Engineer: The target is a glyoxalase/fosfomycin resistance/dioxygenase domain-containing protein from Microbacteriaceae, possibly just one domain of it. Its sequence is: MPVRHLSRVNAGARGRAGALTQGLAYADAASYPRPMAGPIPYLSFDGTARDALEHYREVFGGDVVLHTYAEFGRDDGPEGHIAHGALQGPVDVFASDAAPGEATLELRGILFSLLGASDPATLERWFAALAETGEVIDALALKPWGDHDGQVRDRFGVTRLIGYQGSRTLDDDRSAHSVTRH

The starting binder is a 124-residue nanobody, numbered sequentially rather than by an antibody scheme: QVQLVESGGGLVQAGDSLRVSCAGSGFTGIPLTMGWFRQAPGKEREFVASILFLGDAKYADSVRGRFTISRDNAESMMYLQMNSLKPEDTAVYYCAAATLIPPDLSDEDEYDYWGQGTQVTVSS

In silico complex, binder last:
Amino acid sequence: MPVRHLSRVNAGARGRAGALTQGLAYADAASYPRPMAGPIPYLSFDGTARDALEHYREVFGGDVVLHTYAEFGRDDGPEGHIAHGALQGPVDVFASDAAPGEATLELRGILFSLLGASDPATLERWFAALAETGEVIDALALKPWGDHDGQVRDRFGVTRLIGYQGSRTLDDDRSAHSVTRH
Amino acid sequence: QVQLVESGGGLVQAGDSLRVSCAGSGFTGIPLTMGWFRQAPGKEREFVASILFLGDAKYADSVRGRFTISRDNAESMMYLQMNSLKPEDTAVYYCAAATLIPPDLSDEDEYDYWGQGTQVTVSS
Repeated sequence: MPVRHLSRVNAGARGRAGALTQGLAYADAASYPRPMAGPIPYLSFDGTARDALEHYREVFGGDVVLHTYAEFGRDDGPEGHIAHGALQGPVDVFASDAAPGEATLELRGILFSLLGASDPATLERWFAALAETGEVIDALALKPWGDHDGQVRDRFGVTRLIGYQGSRTLDDDRSAHSVTRH
Repeated sequence: QVQLVESGGGLVQAGDSLRVSCAGSGFTGIPLTMGWFRQAPGKEREFVASILFLGDAKYADSVRGRFTISRDNAESMMYLQMNSLKPEDTAVYYCAAATLIPPDLSDEDEYDYWGQGTQVTVSS
């Protein structure tokens, strides 16, 4: 029966991805199911949906599916613009090109969480790949509360929170000391 | 378990209209793609129409302008309104669904679930 180390320094607000993220990150990438649950972002672009989805495939892997305005007989925008696009894989994204006059994405106060979305090495690679042509808002690094997290805005303006929990509680320390559970 | 059940087929005269329906159940979420295929006697099954979860629709050339596909995600229903029916439209009509969005909406092999079909017969 595993016993947690009681020196959990995670603050609720700063460590919000702790236990849940650690549970999700426990599975390796090869065993991840193809979930249909939860919200998948549907991003609205101004003619760059194809470029964004291809970039995300290069970063995250998976398959890109693209359907153009022409395929649906739409005449409210350029024929080659994306009426519906998807990245289907480890990180799901929907995207389309807005018709002229319709709103495109403008993100303030929103982070798309990838906390614990894969193993730590993969998360580090994803962060670095997004950062290569994007902007690091907060470096992916060990934080005072014991987790690694960071924030990166990619070249399309999408900001992601990427991170993973720190090391598991040390069992050796627990066995050498009395349990101080609270 | 996923089930798709068609209804609304029948015998009609050329020039008439008919609406066929597909009721879905057992999905853990809404299927992202649904479609209608048809098979005339002695022929291969062919694409009729498909519709994505937000309502964008694709039609076979032979039915464009006469047929309208629609869906009601809240009720798990899909419909095919068939106007100006011709004897060539005589077929068994099959409802199909895919959990994902296929790269080719007209490719029957991309669809995961199928109904039993409903007969539509158009007499001259």

What is the site like?

Analyst: It spans target strand residues Y42, V65, H67, A83, H84, Q88 and F94, helix residues E71 and F72, and loop residue R74. Every structure and binding outcome here comes from computation, with nothing measured.

Engineer: Each step modifies the best design so far, the parent sequence. Evaluate the effect of I101L+S106E, both in CDR3, on affinity.

Analyst: No discernible effect is predicted, so the parent stays. Binder I101 rests on target H84 and hydrogen-bonds through its backbone to Q88. Leucine keeps both and adds target V65, H67, G85 and A86, but the pose shifts and binder F53 loses target F94, possibly offsetting that. Binder position 106 has no steady contact either way.

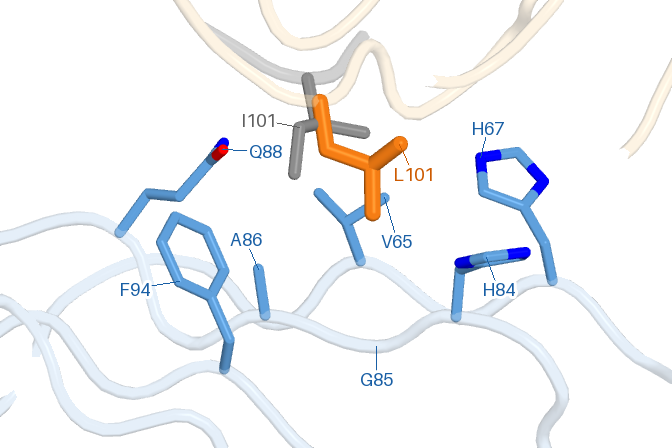
I101L near target V65, H67, H84 and Q88, with the old side chain gray, the new one orange and target residues blue. Dashes in these pictures mark polar contacts in a single prediction; the text goes by what most predictions agree on, which may be fewer bonds.

Engineer: I need a binder at least as good as the parent. Does L32E+I101T, in CDR1 and CDR3, clear that bar?

Analyst: Yes, it is predicted to surpass it, and becomes the parent. In a shifted pose, binder T101 keeps the backbone bond, packs against target V65 and H84, and adds hydrogen bonds to H84 and Q88. Threonine's methyl and hydroxyl suit such a partly polar patch. Binder E32 only grazes target F94, where leucine packed. Threonine looks the likelier contributor, but neither mutation is isolated.

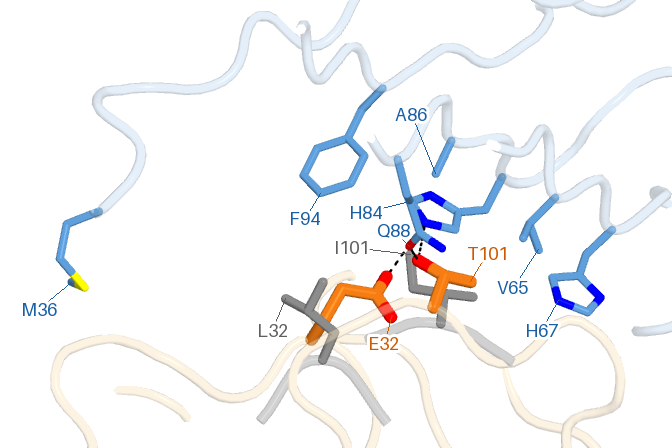
L32E+I101T with target V65, H84, Q88 and F94.

Engineer: Say we engineer L52F+D56F into CDR2. Gain, loss, or no real change?

Analyst: A predicted loss. Binder F52 keeps leucine's contacts with target F72 and H84 and adds H67. Binder F56 still meets F72 but gives up the salt bridge that D56 makes to target R74 in this parent. The pose moves, perhaps to accommodate the bulkier rings.

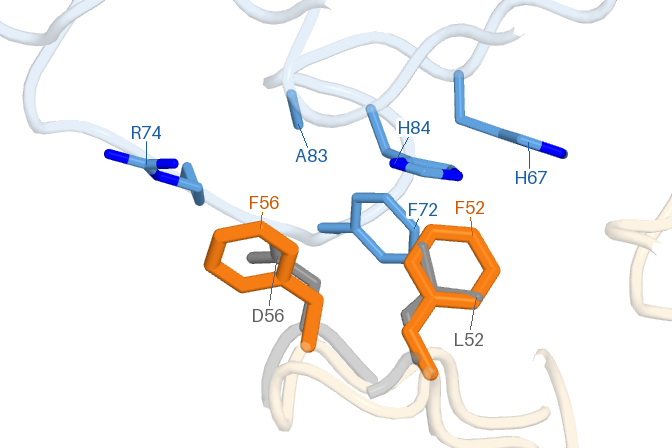
L52F+D56F beside target H67, F72, R74 and H84.

Engineer: What does L100H+T101Q, in CDR3, do to affinity?

Analyst: Predicted affinity drops sharply, and no reliable binding pose emerges. In the parent, binder L100 lies against target Q88 while T101 hydrogen-bonds to H84 and Q88. Histidine is more polar than leucine, and glutamine carries its polar group farther out than threonine. Either could disturb that fit.

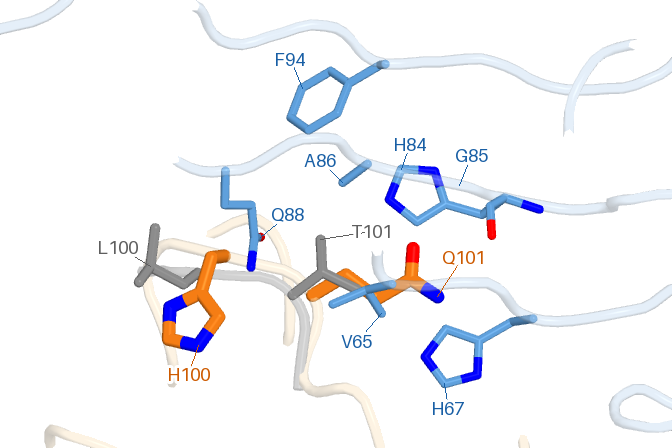
L100H+T101Q laid onto the parent's pose, near target V65, H84 and Q88.

Engineer: Does L52N, in CDR2, at least match the parent?

Analyst: No, it is predicted to fall far short, with no dependable placement on the target. Binder L52 sits against the rings of target F72 and H84. Asparagine is similar in size but polar, so this single mutation suggests that the spot needs hydrophobic packing.

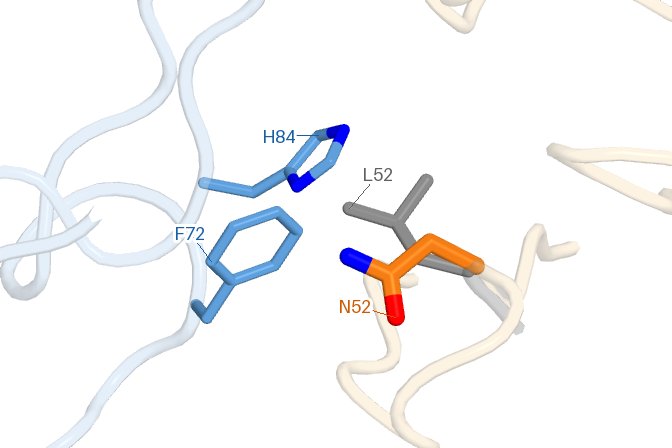
L52N laid onto the parent's pose, beside target F72 and H84.

Engineer: Suppose we make A57I+L100W, in CDR2 and CDR3. Which way does binding go?

Analyst: Toward a large predicted loss, and the pose becomes uncertain. In the parent, binder A57 only brushes target F72, and L100 meets Q88. Both replacements add bulk, so crowding is plausible, though the blame cannot be assigned to either alone.

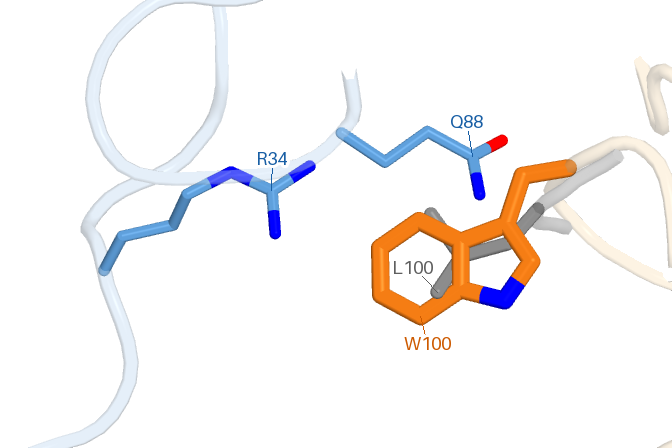
L100W laid onto the parent's pose, with target R34 and Q88.

Engineer: Evaluate F53K+D56F, both in CDR2.

Analyst: Modelled affinity decreases greatly, leaving no trustworthy pose. Binder F53 packs against target H84 and F94 in the parent, and lysine would bring a flexible, charged chain to those rings. D56F also removes the charge that pairs with target R74. Losing the aromatic at 53 is a reasonable suspect, but it is not tested separately.

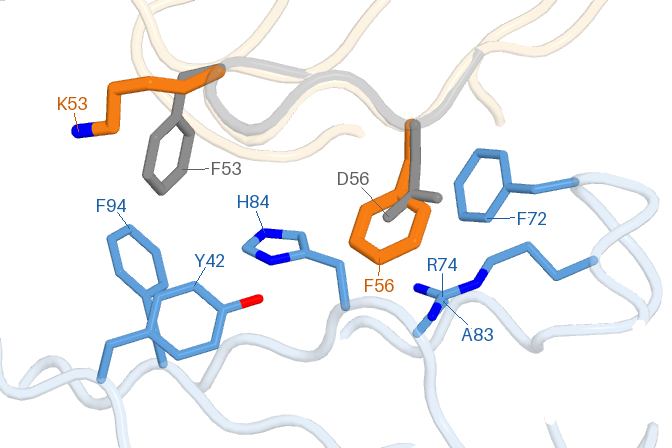
F53K+D56F laid onto the parent's pose, near target F72, R74, H84 and F94.

Engineer: Is L105W, in CDR3, at least as good as the parent?

Analyst: No, the prediction puts it far below, without a settled pose. Binder L105 nestles against target H67 and F72. Tryptophan is also hydrophobic, so the likely trouble is the size and shape of its rigid double ring.

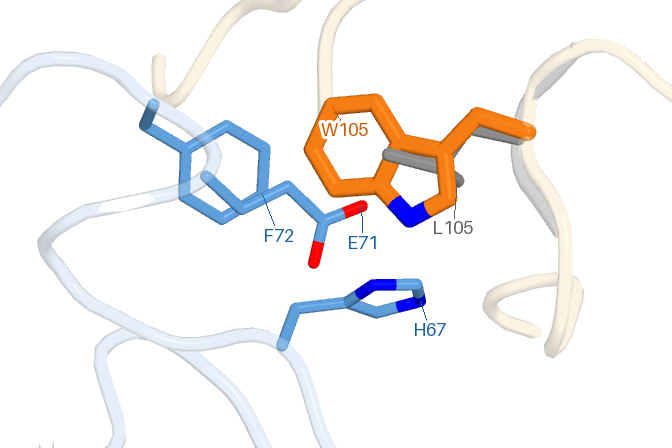
L105W laid onto the parent's pose, beside target H67, E71 and F72.

Engineer: Say we put T101I+P103A into CDR3. Gain, loss, or no real change?

Analyst: A loss is predicted, and the pose shifts. Binder I101 retains packing on target V65 and H84 and the backbone bond to Q88, but has no hydroxyl for side-chain hydrogen bonds. Binder P103 leans on V65, whereas alanine barely reaches V65 and H67. Removing proline may also loosen the loop.

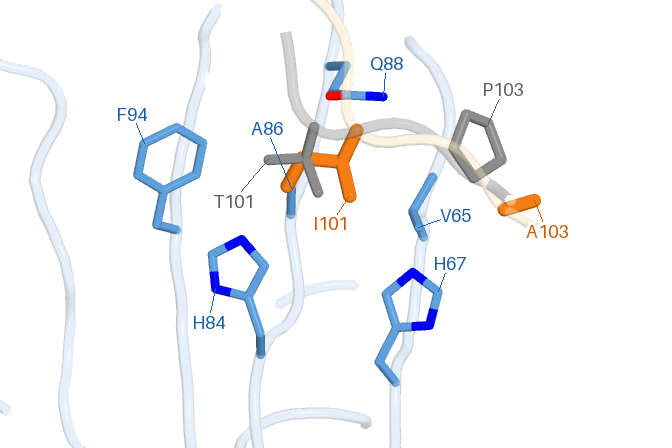
T101I+P103A with target V65, H67, H84 and Q88.

Engineer: How does T101F+P103L, at the same positions, affect affinity?

Analyst: Computed affinity decreases. In an altered pose, binder F101 spreads across target V65, H84, A86 and F94 but loses all of threonine's hydrogen bonds, even the backbone one to Q88. Binder L103 only skims V65 and H67. Wider hydrophobic contact apparently does not repay the lost bonds and proline packing.

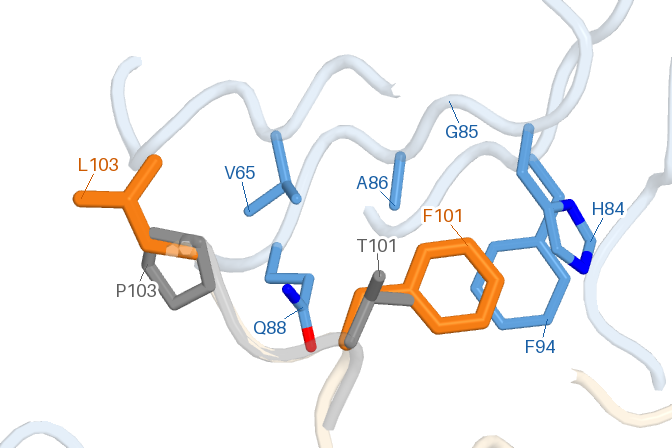
T101F+P103L, with the old binder laid onto the new pose, near target V65, H84, A86, Q88 and F94.

Engineer: Does T28L+T101D, in CDR1 and CDR3, meet the parent's standard?

Analyst: No, it is predicted to fall short. Binder position 28 has no lasting contact before or after. As the pose shifts, binder D101 keeps target V65 and the backbone bond to Q88, and hydrogen-bonds to H67 and H84. It loses packing on H84 and the side-chain bond to Q88. Partly burying a charge may be costly, though T28L could act indirectly.

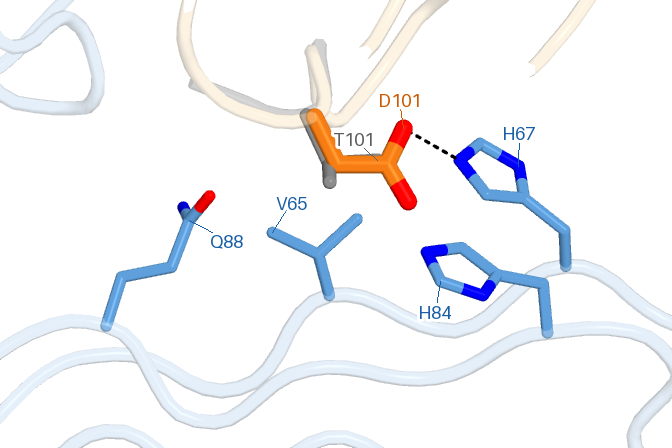
T101D, with the old binder laid onto the new pose, among target V65, H67, H84 and Q88.

Engineer: Suppose we introduce G29S+D56L, in CDR1 and CDR2. Does binding gain, lose or hold?

Analyst: A predicted gain, making this the parent. Binder L56 gives up the salt bridge to target R74, keeps F72 and reaches A83 in a shifted pose. Leucine plausibly suits those nonpolar neighbors, and the lost bridge alone is now a weak explanation for the D56F results. Neither glycine nor serine at binder position 29 touches the target steadily, but an effect on loop shape remains possible.

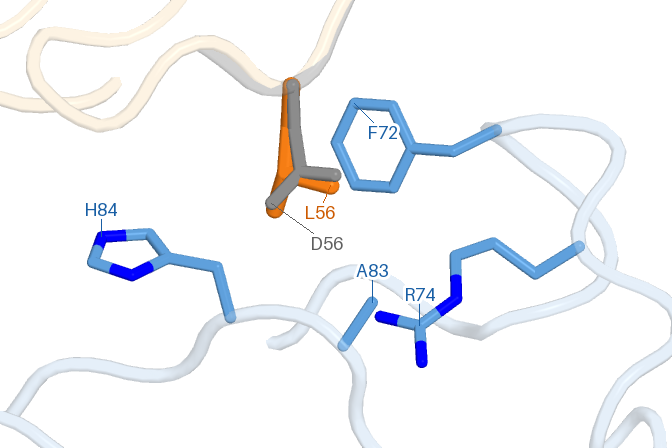
D56L, with the old binder laid onto the new pose, near target F72, R74, A83 and H84.

Engineer: Evaluate the effect of Y111P, in CDR3.

Analyst: Expected affinity falls steeply, and no convincing pose remains. Binder Y111 makes no steady target contact, so contacts do not explain this. Proline restricts the backbone and removes the aromatic ring, which might disrupt the loop's shape.

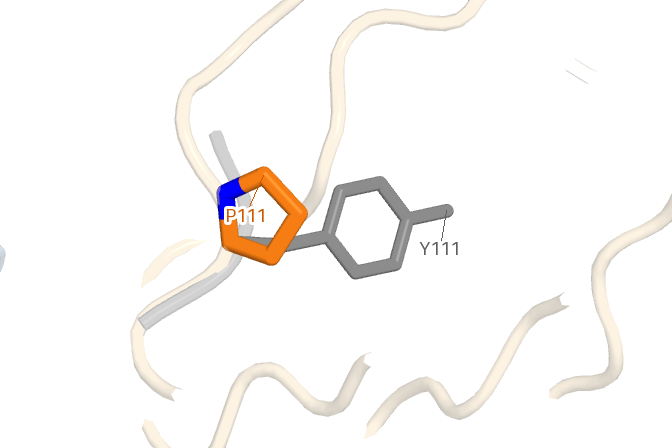
Y111P laid onto the parent's pose, with no target residue close enough to draw.

Engineer: Does L56M, in CDR2, clear the bar set by the parent?

Analyst: Yes, it roughly matches it in the prediction, but the parent stays. Binder M56 keeps target F72 and A83 and adds H84 as the pose adjusts. Either aliphatic chain seems to serve, and the extra contact brings no evident benefit.

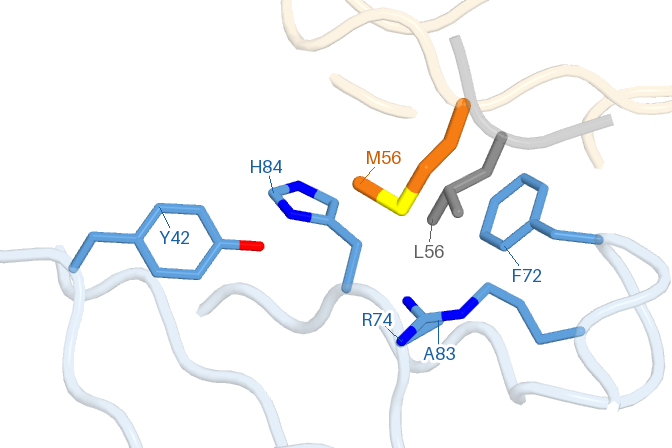
L56M with target F72, A83 and H84.

Engineer: Say we engineer L54Q into CDR2. Gain, loss, or no real change?

Analyst: A predicted gain, and it is carried forward. Binder L54 packs against target Y42, whereas glutamine hydrogen-bonds to Y42 and H84, with a shift in pose. This mutation stands alone, and its amide probably helps by pairing with the polar groups on those rings.

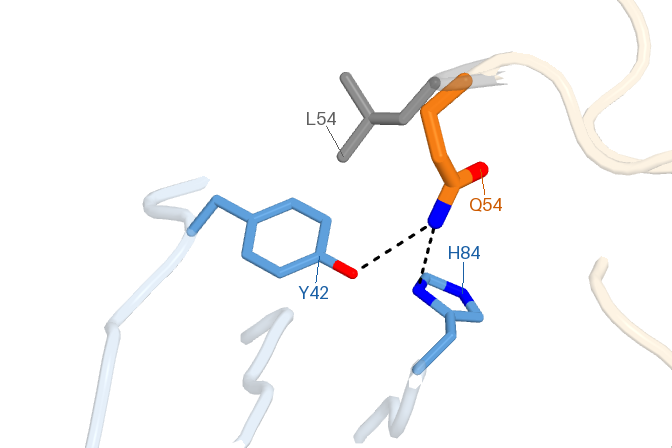
L54Q beside target Y42 and H84.

Engineer: Which design is best overall, and what does this target want?

Analyst: The best carries G29S+L32E+L54Q+D56L+I101T and is predicted to bind far better than the start, with a confidently modelled interface. Its sequence is: QVQLVESGGGLVQAGDSLRVSCAGSGFTSIPETMGWFRQAPGKEREFVASILFQGLAKYADSVRGRFTISRDNAESMMYLQMNSLKPEDTAVYYCAAATLTPPDLSDEDEYDYWGQGTQVTVSS

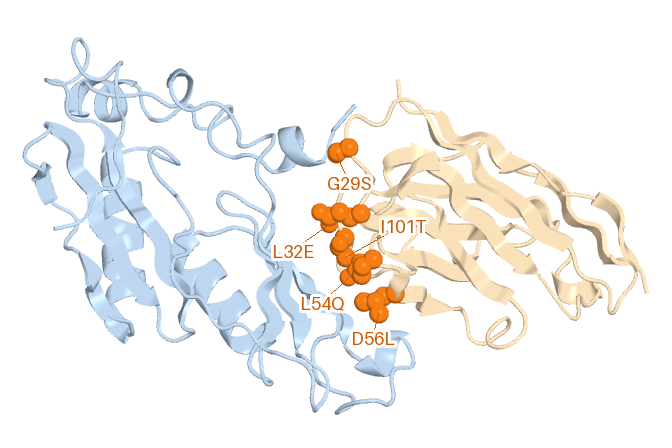
The final complex, with the target pale blue, the binder pale orange and side chains that differ from the start as orange spheres.

The predictions favor hydrophobic packing around target F72 and H84, with well-placed neutral hydrogen-bonding groups alongside. In binder CDR2, that means leucine at 52, phenylalanine at 53 against target Y42, H84 and F94, glutamine at 54, and leucine or methionine at 56. In the final model, binder K58 also forms a salt bridge with target E71, and binder E32 rests on target F94.

In CDR3, they favor leucine at 100 against target Q88, threonine at 101 bonding to H84 and through its backbone to Q88, proline at 103 on V65, and leucine at 105 on H67 and F72. Binder P102 adds a backbone bond to target H67. The preferences at 53, 100, 101 and 103 rest on paired mutations, so they are less certain.

The predictions most clearly disfavor polar asparagine at binder position 52, bulky tryptophan at 105 and proline at 111. More tentatively, they argue against new aromatic rings at 52, 56, 100 and 101, and against charge at 53 or 101.